# A nanobody against a clostridial RQC P-site tRNA stabilizing factor

The target, RQC P-site tRNA stabilizing factor from Clostridia (possibly one domain of it): MRLDKFLKVSRIIKRRSVANELCDGGRVAVNGRTAKASYKVEVGDNIVVTIGDRVDSFEVLSTVERPGKEAAALMFKKV

The starting nanobody: QVQLQESGGGLVQAGGSLRLSCAASGYTLSKGIPGWYRQAPGKEREFVAAINSLGITKYADSVKGRFTISRDNAKNTVYLQMNSLKPEDTAVYYCAAEPPGPGGKNYWGQGTQVTVSS

The site ran along a target loop, from L61 to P67, and onto the helical surface bearing E70, A71 and L74. Numbering is sequential along each chain, not by an antibody scheme, and residues belong to the nanobody unless assigned to the target. All structures and binding effects came from computation, not experiment. Each variant was built on and compared with the baseline, the best design up to that point.

## CDR1, CDR2 and the target helix

The first variant was I33T+I51L+G104D. I33 had packed against target V64, A71 and L74, I51 had grazed target L74, and the backbone of G104 had hydrogen-bonded to target R66. The combination was predicted to be damaging, and it yielded no reliable pose. A polar threonine may suit that hydrophobic patch poorly, though any of the edits could have been responsible.

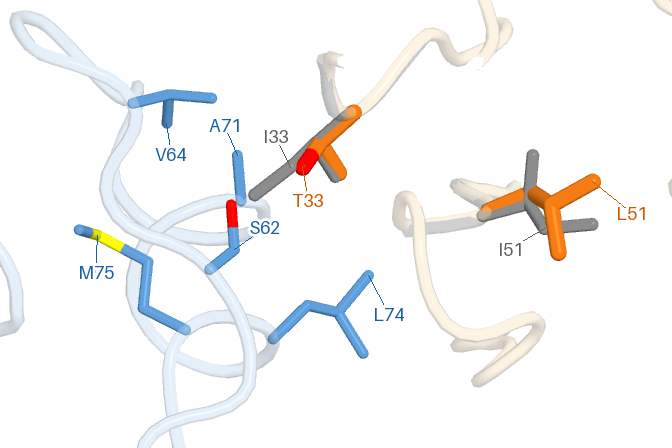
I33T and I51L laid onto the baseline pose near target V64, A71 and L74, with old side chains gray, new ones orange and target residues blue. Dashes in these pictures mark polar contacts in a single prediction; a bond that most other predictions lack is treated as absent in the text.

N52L replaced an asparagine that hydrogen-bonded to the backbone of target L74. It scored below the baseline and could not be placed with confidence. Leucine is similar in size but its side chain cannot hydrogen-bond, suggesting that this bond helped anchor CDR2.

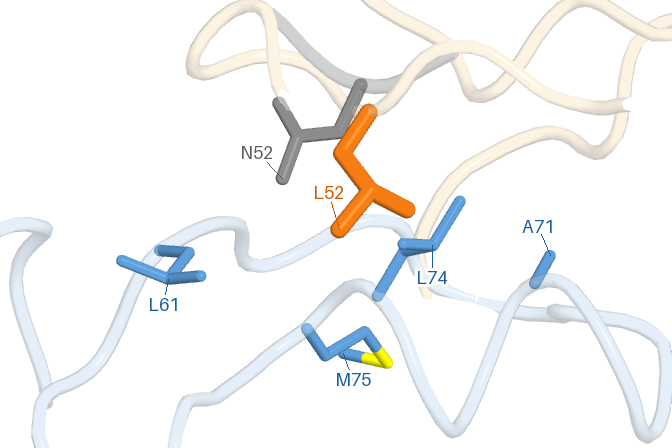
N52L laid onto the baseline pose near target L61, A71, L74 and M75.

I33V+K58R+G104Y revisited positions 33 and 104 and altered K58, which lay against target E70 and L74. The variant was inferior by the score, again with an uncertain binding mode. Valine may have underfilled the patch, or the larger arginine and tyrosine may have crowded their surroundings.

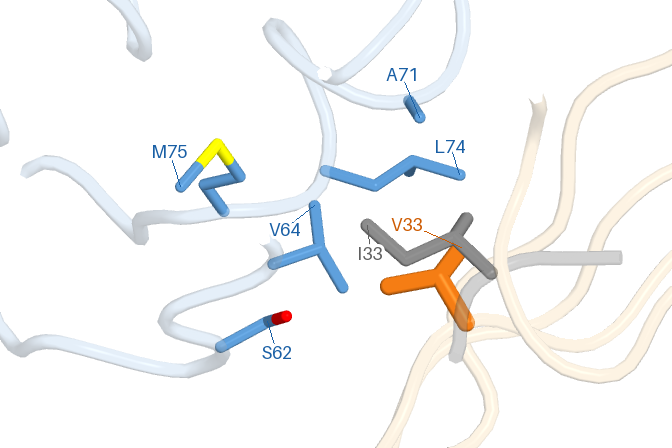
I33V near target V64, A71 and L74.

## The CDR3 tip and the patch around target L61

P102R changed a CDR3 proline that only brushed target E65. It was predicted to be tolerated, leaving the baseline in place. The arginine also just brushed that glutamate, so the opposite charges apparently never paired firmly.

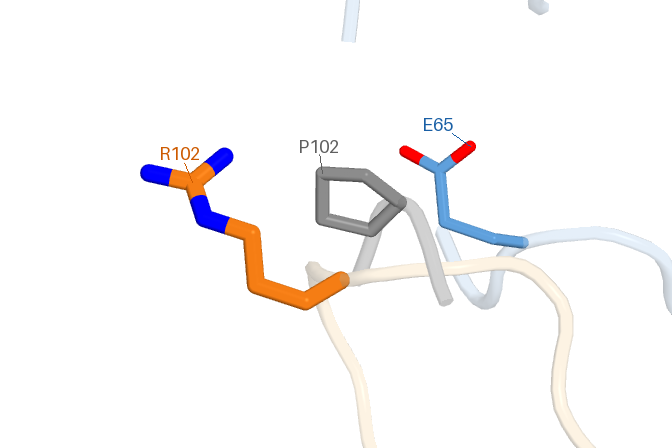
P102R beside target E65.

In L54V+G101E, the old leucine had packed on target L61 and the glycine had skimmed target E65. The pair scored about level with the baseline and was not kept. V54 still reached target L61, while E101 made no lasting contact. P102 gained packing on target E65 and I33 lost target V64, changes that may have offset each other.

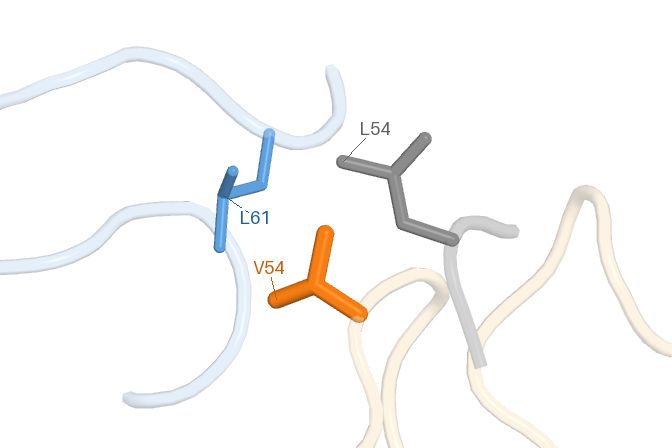
L54V beside target L61.

L54F+P100T changed the same leucine along with a proline that had no steady partner. This variant was far more likely to bind, by the model, and became the baseline. F54 covered target V43 as well as L61, and T100 packed on target V64. The ring plausibly buried more hydrophobic surface, but the gain could not be divided between the edits.

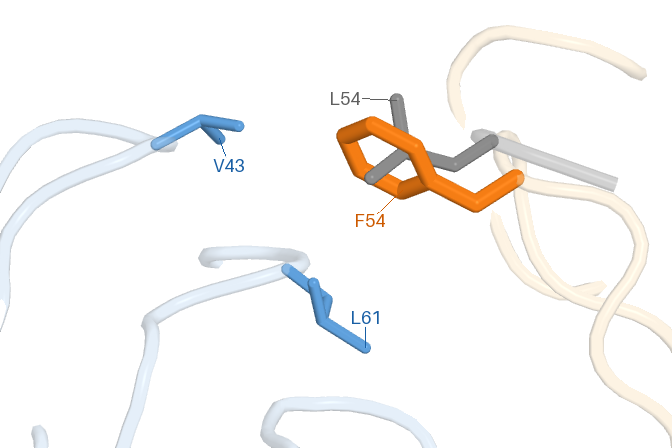
L54F beside target V43 and L61.

## CDR3 along the target loop

N52M+E98Y+T100V altered the asparagine bonded to target L74 and two residues then resting on target V64. It scored far below the baseline, with no trustworthy pose. Methionine, like leucine earlier, would forfeit the hydrogen bond at 52, although the CDR3 edits may also have hurt.

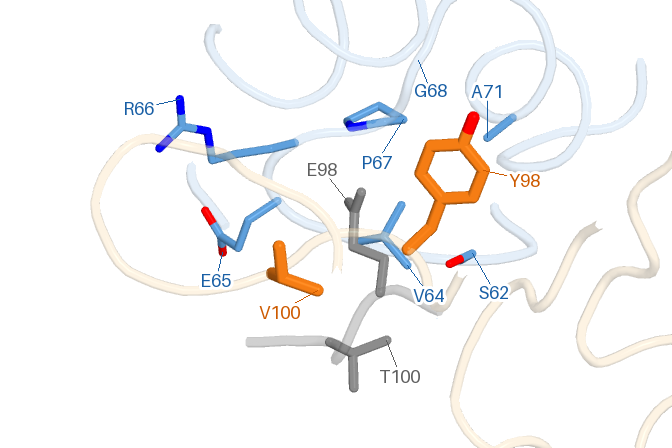
E98Y and T100V laid onto the baseline pose near target V64, E65, R66 and P67.

N106E put an acid where asparagine had lightly touched target R66. The edit was predicted to be severely damaging. E106 found no stable partner, and T100 lost its packing on target V64. A nearby arginine did not guarantee a salt bridge, and the longer, charged side chain may instead have unsettled the loop.

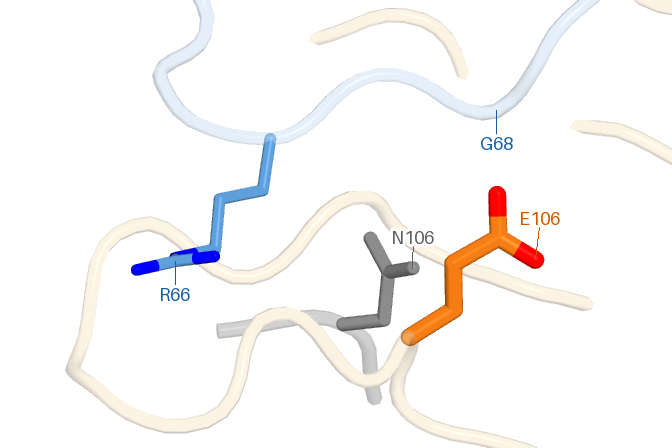
N106E near target R66 and G68.

G101E was next tried alone, at a glycine that skimmed target T63 and E65. It was superior by the score and was carried forward. E101 itself hardly touched target E65, but P99 gained packing on target E65 and R66, and I33 on target M75, while T100 lost target V64. The benefit was probably indirect, perhaps from restricting a flexible loop.

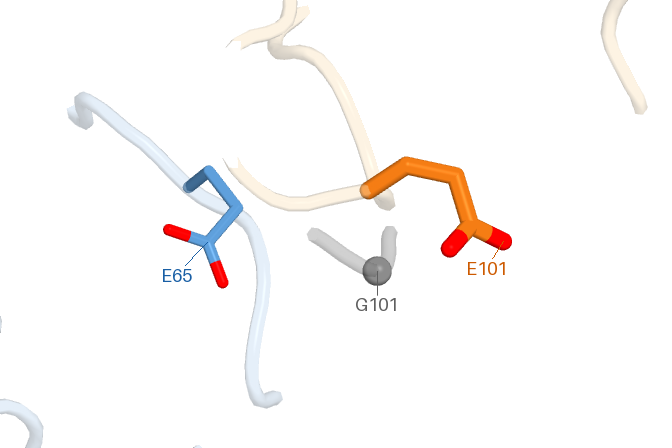
G101E beside target E65.

K58Y+N106D replaced the lysine lying on target E70 and L74, and the asparagine that now hydrogen-bonded to the backbone of target R66. By the model, the variant was much less likely to bind, and its placement was unresolved. Tyrosine removed a positive charge beside target E70, and aspartate lacks asparagine's side-chain hydrogen-bond donor. Either loss could have mattered.

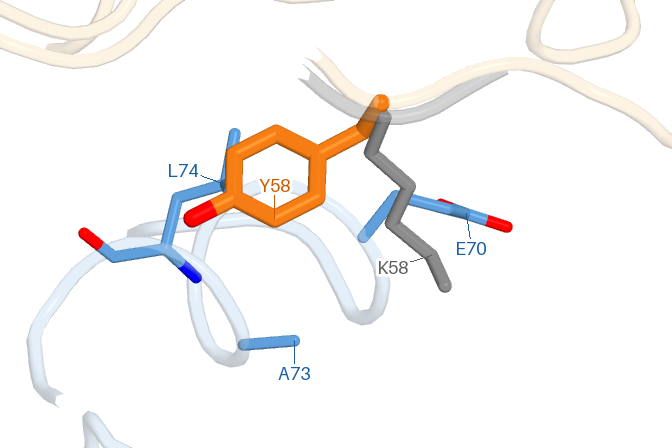
K58Y laid onto the baseline pose near target E70, A73 and L74.

T28I+P34D+K105E changed three residues with no persistent target contact. The set was predicted to be advantageous and formed the new baseline. I28 and D34 still lacked partners, whereas E105 packed against target R66 and formed a salt bridge with it. Elsewhere, K58 reached target A73, T100 reached target T63 and E98 hydrogen-bonded to the backbone of target G68, while I33 lost target S62, A71 and M75. The salt bridge was the most direct explanation, though it was not tested alone.

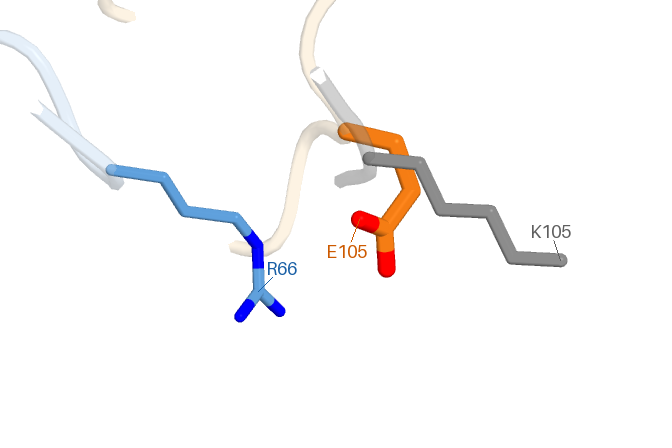
K105E beside target R66.

G32E+E101F+E105K reversed that charge change and replaced two residues that grazed target V64 and E65, respectively. It was far inferior by the score and gave no dependable pose. A lysine facing target R66 would turn attraction into repulsion, but the added bulk at 32 and 101 could also have contributed.

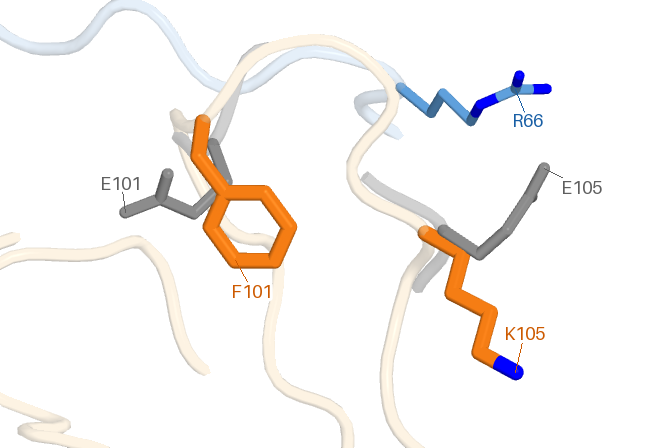
E105K and E101F, with target R66.

## The hydrophobic centre and its rim

I33R+F54V+G104P altered the isoleucine on target V64 and L74, the ring on target V43 and L61, and the glycine bonded to target R66. It scored well below the baseline, and no convincing complex emerged. Each edit carried a plausible cost: charge in a hydrophobic patch, less buried surface, and a constrained backbone lacking its NH.

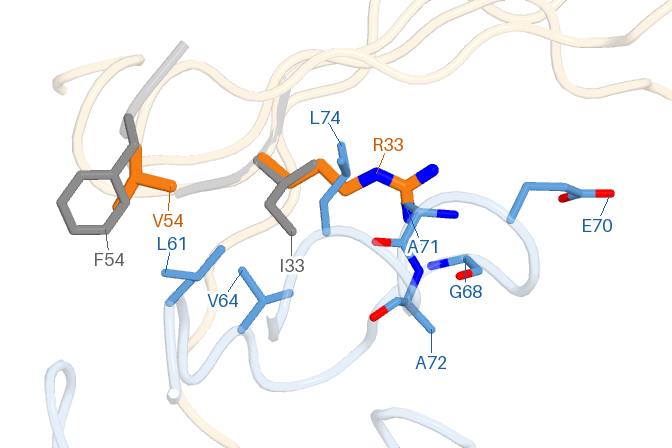
F54V and I33R laid onto the baseline pose near target L61, V64, A71 and L74.

E98L+G104A changed the same glycine and a glutamate that packed on target V64 and P67 while bonding to the backbone of target G68. The pair scored above the baseline and replaced it. L98 kept the packing without the hydrogen bond, A104 kept the backbone bond to target R66, and N52 lost its packing on target L74. Leucine probably suited these nonpolar neighbours better than an acid, and alanine may have steadied the loop.

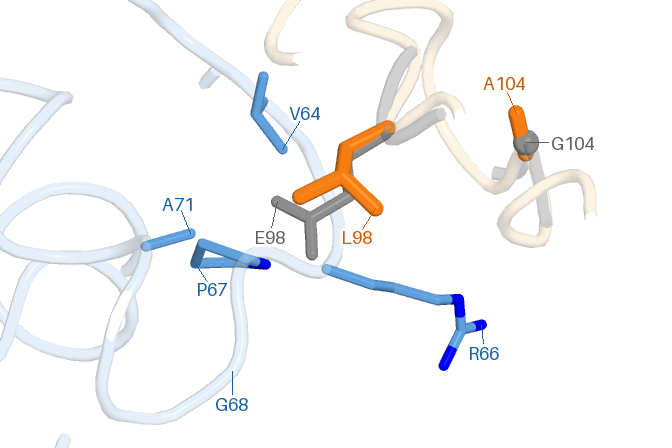
E98L and G104A near target V64, R66, P67 and G68.

In A50V+G103P, the alanine had scarcely reached target L74, and the glycine's backbone had hydrogen-bonded to target E65. This variant was less likely to bind, by the model. V50 packed on target A71 and L74, and some other residues gained packing, but P103 lost contact altogether. I56 and E105 also lost packing on target L74 and R66, respectively. Disturbing the loop may have cost more than the added packing returned.

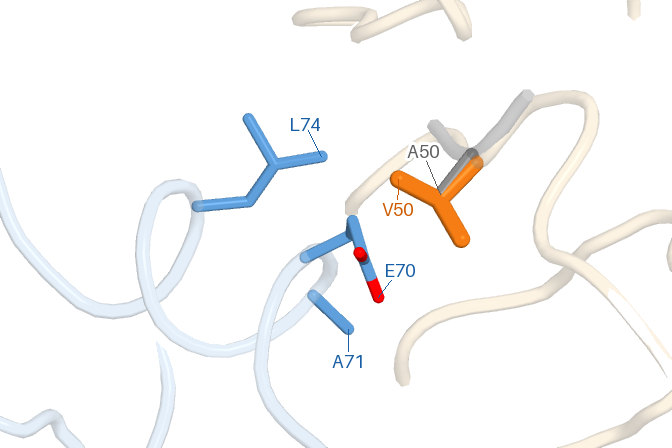
A50V near target E70, A71 and L74.

D34N+L98Y edited an aspartate with no steady contact and the leucine on target V64 and P67. The result was predicted to be damaging. Y98 additionally reached target R66 and A71, and I33 regained target A71, yet E105 lost its packing on target R66. The ring may have intruded on that pairing.

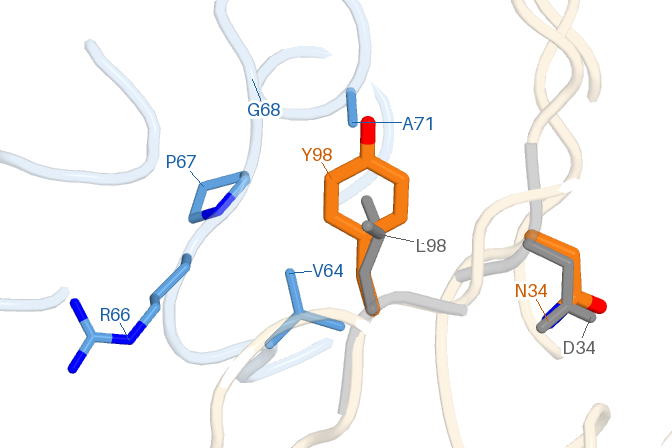
L98Y and D34N, with target V64, R66, P67 and A71.

D34N+E101Y repeated the edit at 34 and replaced the glutamate that brushed target E65. It was predicted to be tolerated, and the baseline stood. N34 had no partner, Y101 remained marginal, and N52 regained packing on target L74. This suggested that 101 did not need a charge, and that L98Y was the likelier cause of the preceding loss.

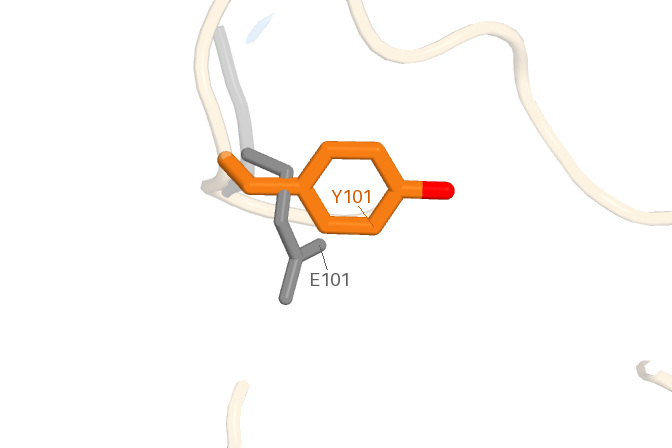
E101Y, with no target residue close enough to be drawn.

## The whole interface

The best design carried T28I, P34D, L54F, E98L, P100T, G101E, G104A and K105E. It scored far above the starting nanobody, with a confidently predicted interface.

Its sequence: QVQLQESGGGLVQAGGSLRLSCAASGYILSKGIDGWYRQAPGKEREFVAAINSFGITKYADSVKGRFTISRDNAKNTVYLQMNSLKPEDTAVYYCAALPTEPGAENYWGQGTQVTVSS

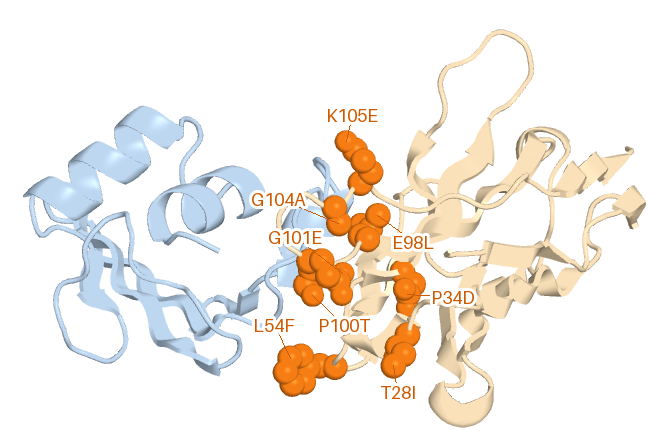
The final complex, with the target pale blue, the nanobody pale orange and side chains that differ from the start as orange spheres.

The predictions favored hydrophobic side chains over the target's nonpolar surface: isoleucine at 33 on target V64 and L74, phenylalanine at 54 on target V43 and L61, and leucine at 98 on target V64 and P67. F47, I56 and K58 covered target E70 and L74, while T100 lay on target T63 and V64.

The favored polar contacts were an acid at 105 paired with target R66, and asparagines at 52 and 106 bonded to the backbones of target L74 and R66. The backbone at 99, 103 and 104 hydrogen-bonded to target E65 and R66, with small residues preferred at 103 and 104. Positions 101 and 102 allowed more variety.

The clearest things to avoid, by the model, were a nonpolar residue at 52 and an acid at 106. Evidence from combined edits also argued against replacing I33 or K58, and against tyrosine at 98, proline at 103, proline or larger side chains at 104, and lysine at 105.